Engineer: The target is a DUF6794 domain-containing protein from Capnocytophaga, possibly just one domain of it. The binder is a 92-residue helical minibinder.

Target sequence: MKKEKPKNLTECIQMLDKNLKKQDKEYLKTLTEDEFFMESHFTLGMGIRNEWIRNGNPELVKFFLDQGVKHPDDMSAMILTSYYRYLTNSND

Starting binder sequence: SIFEEYIKQLKEYRKELKKILKILNKSDDSKVTKLLKLYIKNMLDAINDIIEFLEDNLDSADDDDDDEIKKKAKNDFDDISRDFEKLLKLVQ

Folding the sequences together gives this model.
């Protein structure tokens, strides 16, 4: 568990990438984007919402509010979708 | 205790989700049905984990020193409760 909280989307992606095991990353790459969201909403998404959004991270929340993203579900969905696209577009 | 109330309600959500999943298992093989089954299966797994967490920490519900445990319990319960209500609207 990271102690420092991410301040923006790039830091969210970096922390997710650091925290996931290689085997889990390879599995997630086999999913479509819709499957990835459905798989992750109650796993990684709950962690994101609890640890980064609801747990007093005003810089990240402000980043999303400034872009018109107001609901924690939508914030975590954007983080997860961005990570999925990073994961599937990056070659090791 | 409030944790016992959460557990009771989560068990009811689990019961209802299993009924919905059985209906979906007998319906068509559409993309929408497949994604909905995946969502429900992951919600069920999350509910089981939350019930286990609550059962393991029943004493913390009334402990003034366990603010982090109480906050996690409430956040996880509210997360499931909100998403269950959204699912009911989708499936009637």
């Amino acid at each position: 568990m990271k102690k420092e909280k991410p301040k923006n989307l790039t830091e969210c992606i970096q922390m997710l990438d650091k925290n996931l095991k290689k085997q889990d990353k390879e599995y997630l790459k086999t999913l479509t984007e819709d499957e990835f969201f459905m798989e992750s909403h109650f796993t990684l998404g709950m962690g994101i919402r609890n640890e980064w959004i609801r747990n007093g991270n005003p810089e990240l929340v402000k980043f999303f509010l400034d872009q018109g993203v107001k609901h924690p579900d939508d914030m975590s969905a954007m983080i997860l979708t961005s990570y999925y696209r990073y994961l599937t577009n990056s070659n090791d | 205790s409030i944790f016992e109330e959460y557990i009771k309600q989560l068990k009811e959500y689990r019961k209802e989700l299993k009924k919905i999943l059985k209906i979906l298992n007998k319906s068509d093989d559409s993309k929408v049905t497949k994604l909905l089954k995946l969502y429900i299966k992951n919600m069920l797994d999350a509910i089981n984990d939350i019930i286990e967490f609550l059962e393991d920490n029943l004493d913390s519900a009334d402990d003034d020193d366990d603010d982090e445990i109480k906050k996690k319990a409430k956040n996880d319960f509210d997360d499931i409760s909100r998403d269950f209500e959204k699912l009911l609207k989708l499936v009637q």

What is the site like?

Analyst: It is mostly helical. The target's helices supply D34, E35, M38, E39, H41, F42, T43, M46, R49, N50, R54 and D73, and its loops add N55 and H71. All the structures and binding effects we discuss are computed predictions, and none has been measured.

Engineer: Each variant is compared with the parent sequence, meaning the best design so far. What comes of changing the binder's I to V at position 50, in helix 2, and D to Y at position 79, in helix 3?

Analyst: The starting binder has no reliable placement on the target, so neither old residue has contacts I can name. The variant scores below the parent sequence. Its placement is also uncertain, leaving no structural explanation.

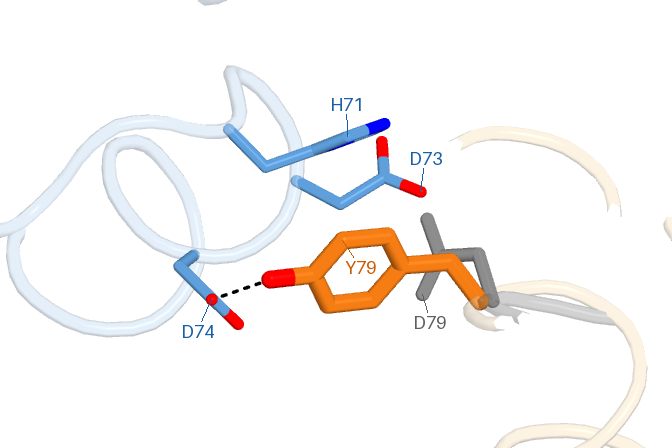
D to Y at position 79 near target H71, D73 and D74, with the old binder laid onto the new pose, the old side chain gray, the new one orange and target residues blue. Here and below, any dashes link polar atoms that lie close in one sampled model; the discussion ignores those that don't recur across predictions.

Engineer: What about K to R at position 31, in helix 2?

Analyst: K31 has no dependable partners yet. The variant scores about level with the parent sequence. The substitution preserves the positive charge and leaves the pose unresolved.

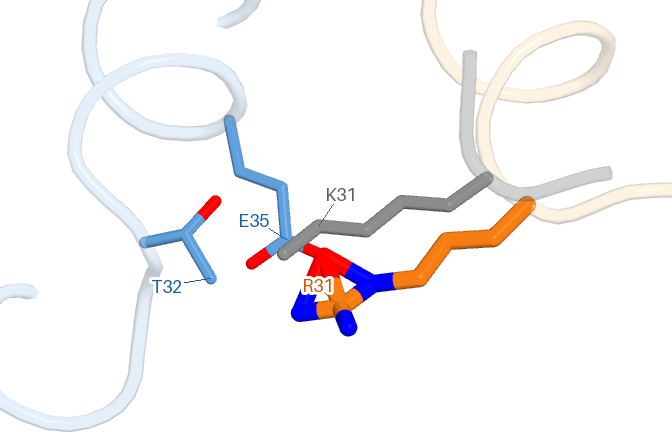
K to R at position 31 near target T32 and E35, with the old binder laid onto the new pose.

Engineer: And A to V at position 46, in the same helix?

Analyst: The alanine's contacts are likewise unknown, and the result is essentially a tie. The valine does rest against target F42 and M46, a reasonable hydrophobic match, but that brings no clear advantage, so alanine stays.

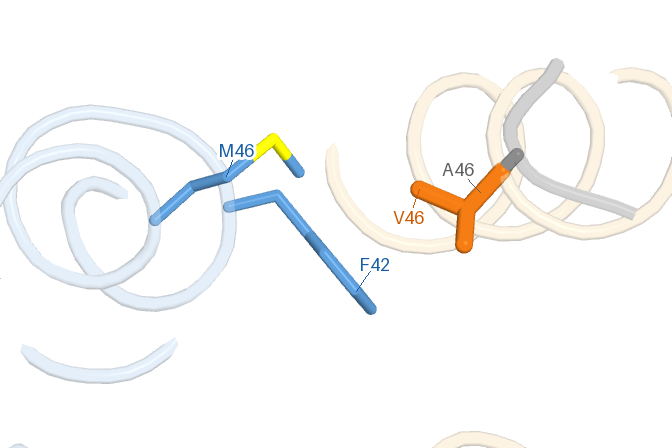
A to V at position 46 near target F42 and M46, with the old binder laid onto the new pose.

Engineer: How does K to N at position 86, in helix 3, fare?

Analyst: K86 cannot be placed against the target with confidence. Removing its charge makes little difference, and the binder still lacks a settled pose.

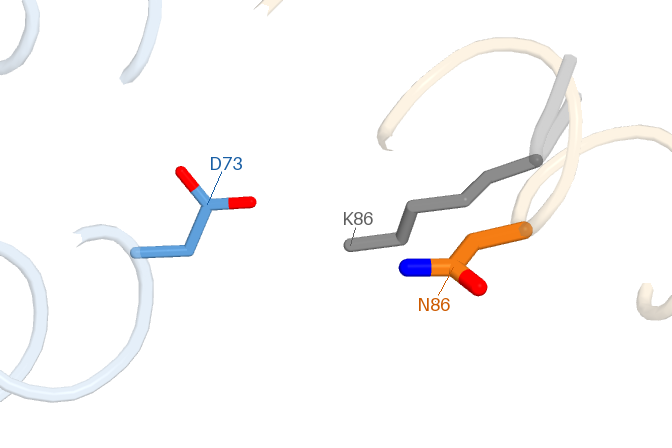
K to N at position 86, shown with target D73.

Engineer: What does D to Y at position 79 do alone?

Analyst: With the partners of D79 still undefined, this variant scores below the parent sequence. No trustworthy pose explains why, but the tyrosine is unfavorable even without the substitution at position 50.

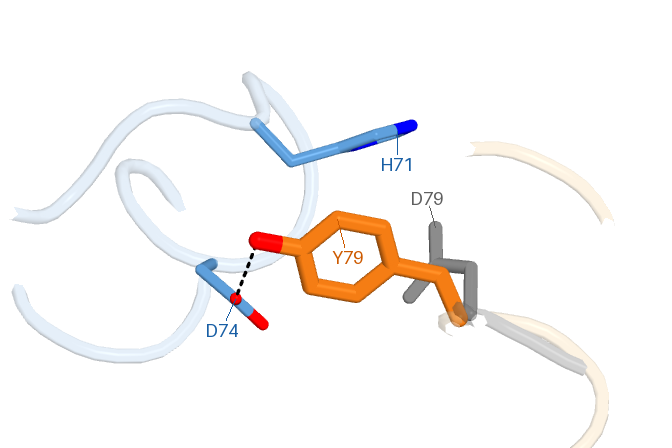
D to Y at position 79 near target H71 and D74, with the old binder laid onto the new pose.

Engineer: Suppose helix 3 takes N to T at position 75 and D to Y at position 83.

Analyst: Neither old residue has reliable contacts. The pair scores below the parent sequence. The pose remains uncertain, and I cannot assign the loss to either substitution.

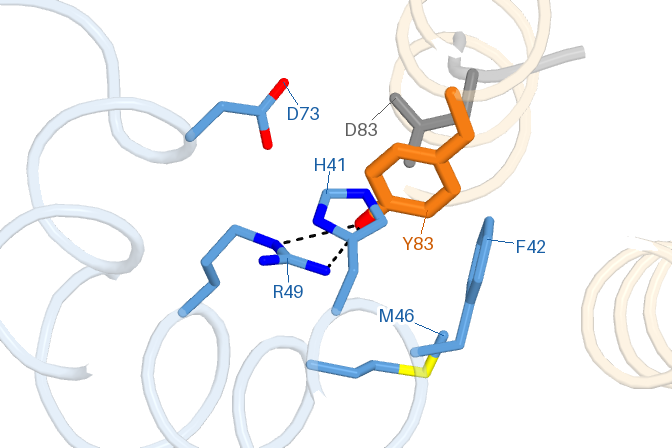
D to Y at position 83, shown with target H41, F42, M46, R49 and D73.

Engineer: And D to S at position 83?

Analyst: Starting from that same unplaced aspartate, the variant scores above the parent sequence and replaces it. The binder now has a credible pose, with S83 against target F42. Burying a carboxylate beside an aromatic ring is costly, so a small neutral residue may fit more easily. The earlier tyrosine also removed the charge, but it was much bulkier and came with another substitution.

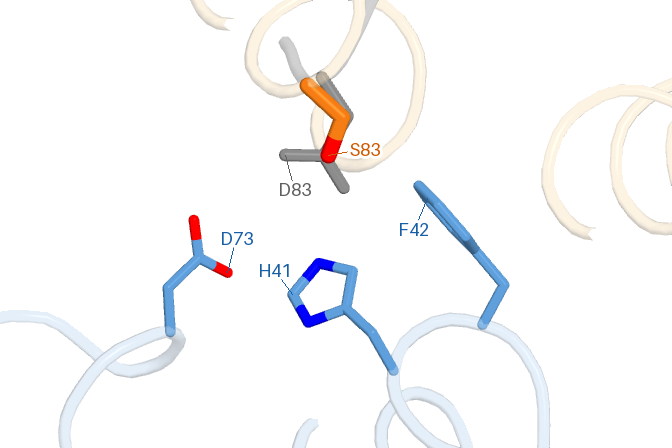
D to S at position 83, shown with target H41, F42 and D73.

Engineer: What happens with Y to K at position 13, in helix 1?

Analyst: Y13 makes no consistent contact with the target. The variant scores about the same as the parent sequence. Lysine finds no steady partner either, which probably explains why such different chemistry matters so little.

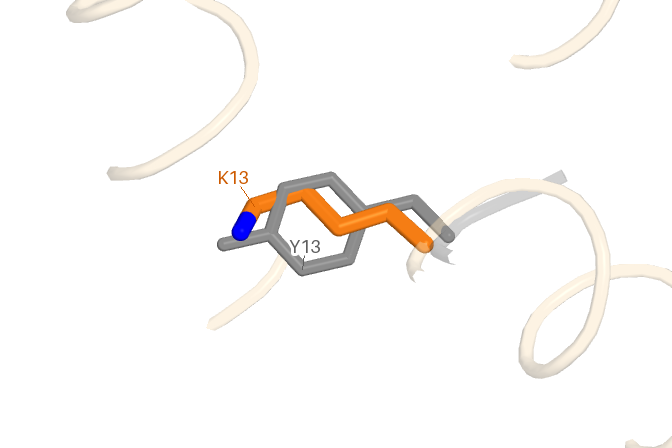
Y to K at position 13, with no target residue close enough to draw.

Engineer: Take Y to F at position 39 with N to S at position 42, both in helix 2.

Analyst: Binder Y39 lies against target M38, H41 and F42, while binder N42 hydrogen-bonds to the backbone of target M38. This pair scores above the parent sequence, and both substitutions carry forward. Phenylalanine keeps the same neighbors, while serine bonds to the backbone of target E39 instead. The shorter side chain may let the helices fit together better, though this variant alone cannot divide the credit.

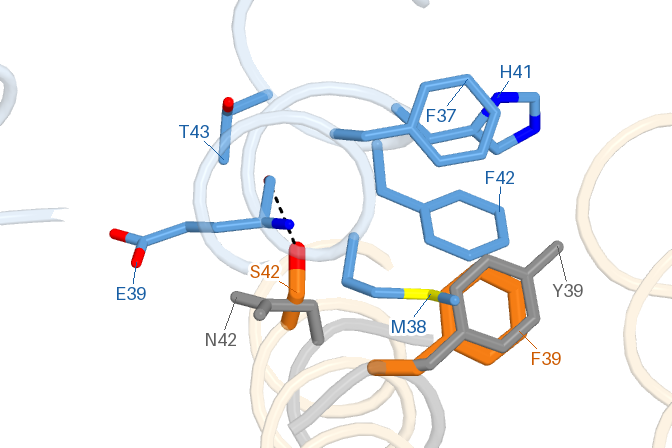
Y to F at position 39 and N to S at position 42, shown with target M38, E39, H41 and F42.

Engineer: How about L to I at position 35, also in helix 2?

Analyst: L35 nestles against target D34, E35 and M38. Isoleucine scores below the parent sequence. It reaches only M38, suggesting that a side chain branching closer to the backbone covers this surface less well, despite being equally large.

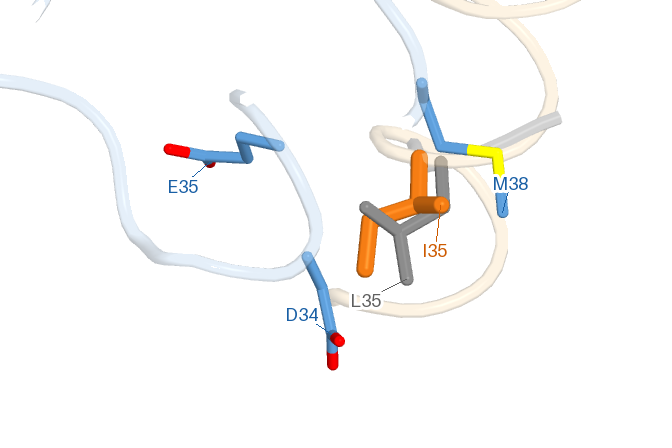
L to I at position 35, shown with target D34, E35 and M38.

Engineer: What follows from S to A at position 42?

Analyst: The serine holds that hydrogen bond to the backbone of target E39. Alanine comes out roughly even, so serine stays. The alanine only grazes target M38, E39 and F42, and binder D76 loses its contact with target M46. I infer that smallness matters more here than the hydrogen bond.

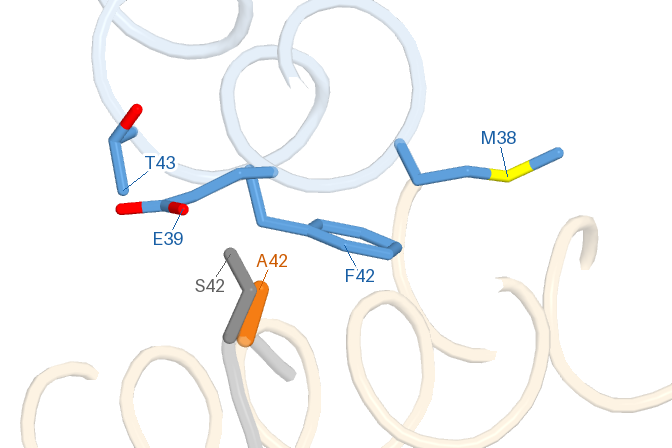
S to A at position 42, shown with target M38, E39, F42 and T43.

Engineer: And F to Y at position 39, restoring the original residue?

Analyst: F39 sits against target M38, H41 and F42. The reversal scores level with the parent sequence, which keeps phenylalanine. Tyrosine touches the same residues, so its hydroxyl seems unimportant. That points to serine at position 42 as the likelier source of the earlier gain.

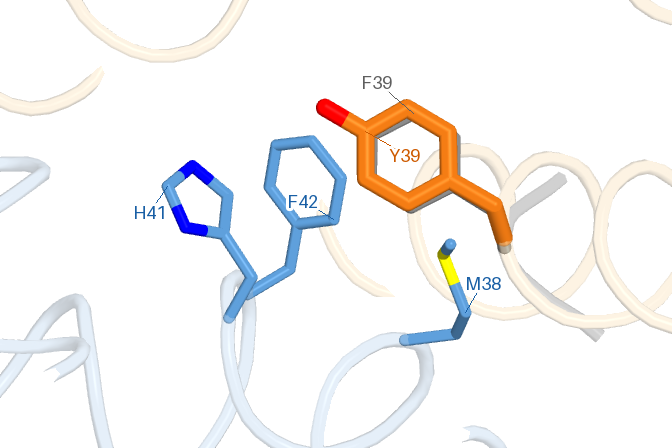
F to Y at position 39, shown with target M38, H41 and F42.

Engineer: In helix 3, what about R to Y at position 82 with S to M at position 83?

Analyst: R82 forms a salt bridge with target D73 and leans on H71, but lies near the target's positive R49 and R54. S83 touches target F42. There is no appreciable change, and the pair is not kept. Tyrosine contacts target H71 and D73, methionine reaches target H41 and F42, and binder D76 loses target M46. New packing and reduced repulsion may offset the lost salt bridge.

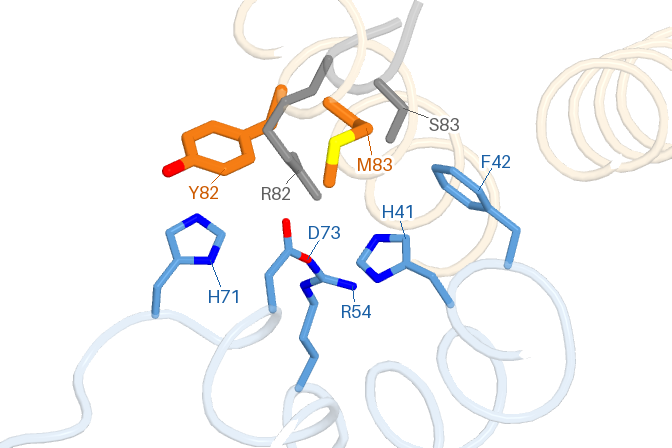
R to Y at position 82 and S to M at position 83, shown with target H41, F42, R54, H71 and D73.

Engineer: Consider M to V at position 43, in helix 2, with E to F at position 68, in helix 3.

Analyst: M43 presses against target F42, while E68 only brushes target N55. Together the substitutions score below the parent sequence. Both new residues keep those contacts, but binder D79 shifts its packing from target M46 to F42. Shorter valine might alter how the helices sit, or phenylalanine might be too exposed, but the contacts do not settle it.

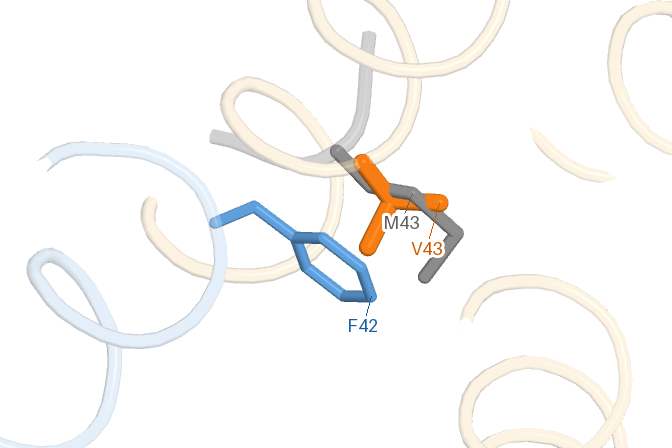
M to V at position 43, shown with target F42.

Engineer: What about F to W at position 39 with D to V at position 79?

Analyst: F39 covers target M38, H41 and F42. D79 touches target M46 and forms salt bridges with R49 and R54, though the target's negative D73 is close. This variant scores far below the parent sequence, and a reliable pose disappears. Valine cannot pair with the arginines, and tryptophan may be too large for its space. Either or both could be responsible.

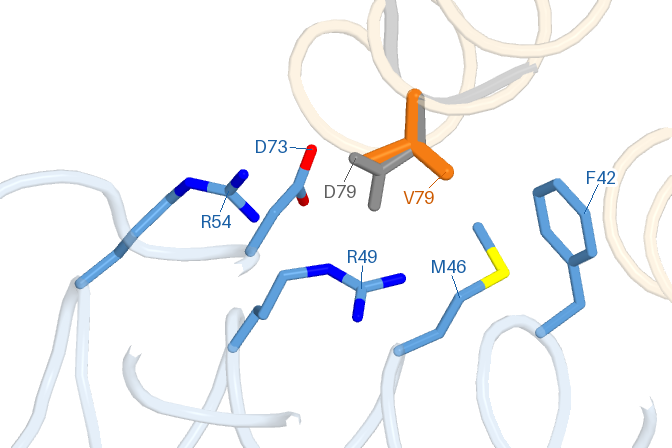
D to V at position 79 near target F42, M46, R49, R54 and D73, with the variant laid onto the earlier design's pose.

Engineer: And D to K at position 49, in helix 2, with D to N at position 76, in helix 3?

Analyst: Binder D49 has no persistent target partner, while D76 touches target M46 and hydrogen-bonds to N50. The variant scores above the parent sequence and takes its place. K49 has no steady partner either, and N76 keeps both interactions, so contacts alone do not explain the gain. A neutral amide may sit more comfortably beside methionine, or a less negative binder may suit the site's acidic residues. Neither substitution is isolated.

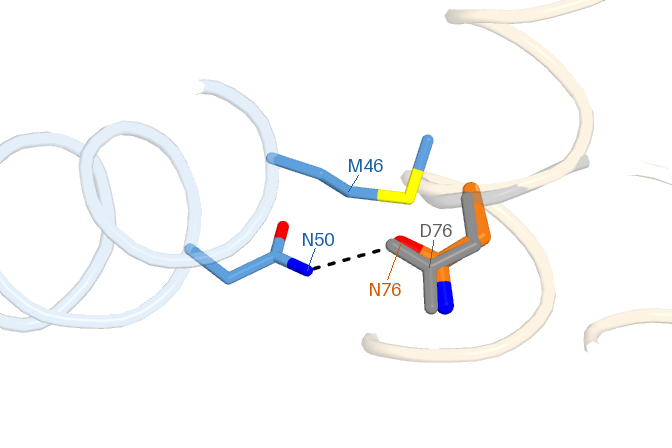
D to N at position 76, shown with target M46 and N50.

Engineer: How does K to L at position 72, in helix 3, turn out?

Analyst: K72 makes only glancing contact with target N50. Leucine scores above the parent sequence and is carried forward. It settles against N50, probably offering a firmer packing surface than the flexible, charged lysine.

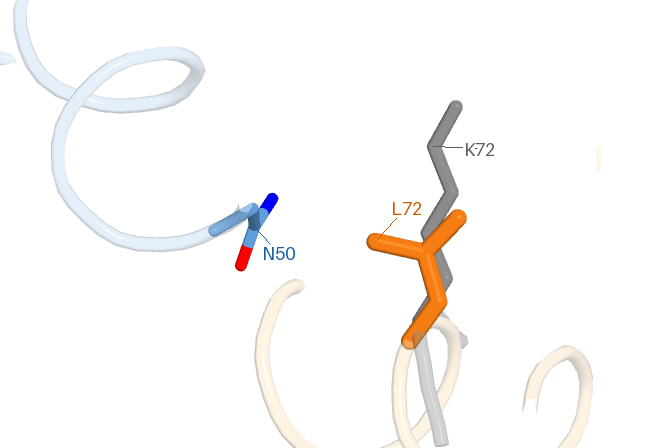
K to L at position 72, shown with target N50.

Engineer: What about N to L at position 76?

Analyst: N76 rests on target M46 and hydrogen-bonds to target N50. Here leucine scores below the parent sequence. It retains the M46 contact but cannot make the hydrogen bond that both aspartate and asparagine provide, which is the likely cost.

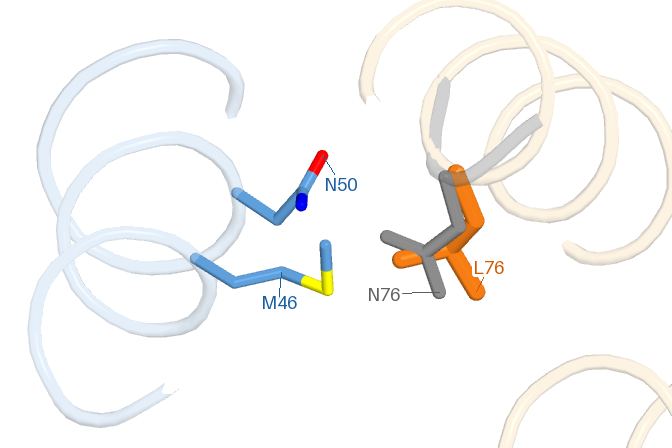
N to L at position 76, shown with target M46 and N50.

Engineer: And N to F at position 75 with R to M at position 82?

Analyst: N75 lies against target R54. R82 has its salt bridge to target D73 and contact with H71, near the like-charged R49 and R54. The pair scores far below the parent sequence. Phenylalanine spreads over target R49, N50 and R54, methionine scarcely reaches H71 and D73, and binder S42 loses its hydrogen bond to target E39. Unlike the earlier tyrosine, methionine gives little packing in exchange for the salt bridge, and the new ring may crowd a polar patch. Their shares of the loss are unknown.

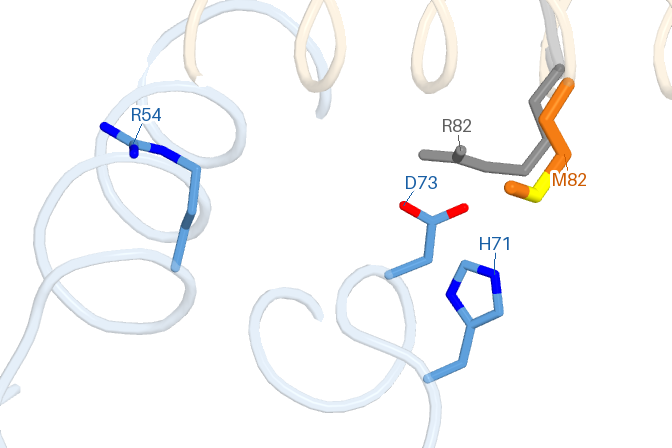
R to M at position 82, shown with target R54, H71 and D73.

Engineer: Which design is best overall?

Analyst: It combines Y to F at position 39, N to S at position 42, D to K at position 49, K to L at position 72, D to N at position 76 and D to S at position 83. It scores far above the starting binder and has a confidently predicted interface.

Final sequence: SIFEEYIKQLKEYRKELKKILKILNKSDDSKVTKLLKLFIKSMLDAINKIIEFLEDNLDSADDDDDDEIKKLAKNNFDDISRSFEKLLKLVQ

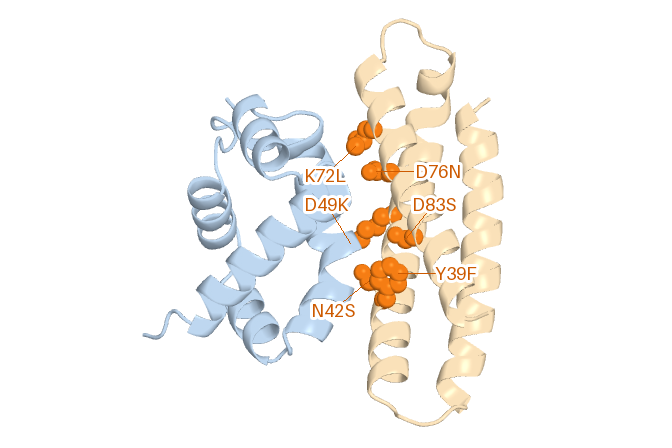
The whole final complex, with the target pale blue, the binder pale orange and side chains that differ from the start as orange spheres.

Engineer: So what does this target want from a binder?

Analyst: The predictions favor hydrophobic packing over target M38, F42 and M46, supplied by binder L35, L38, F39, M43, A46 and I50 in helix 2 and I80 in helix 3. Position 35 prefers leucine to isoleucine, position 39 accepts phenylalanine or tyrosine, and position 42 suits a small residue, serine or alanine. At position 83, beside target F42, neutral serine is favored over aspartate, and methionine is tolerated alongside tyrosine at 82.

Around that patch, the modelled interface is more polar. Binder K31 pairs with target D34, binder D79 with target R49 and R54, and binder R82 with target D73. Target N50 is best served by leucine packing from position 72 and a hydrogen bond from position 76.

The predictions argue against tyrosine at 79 and leucine at 76. They also disfavor valine at 43 with phenylalanine at 68, and threonine at 75 with tyrosine at 83. The largest losses come from tryptophan at 39 with valine at 79, and phenylalanine at 75 with methionine at 82. Each of those pairs adds a bulkier side chain while removing a salt-bridging residue, a combination the predictions suggest treating with caution.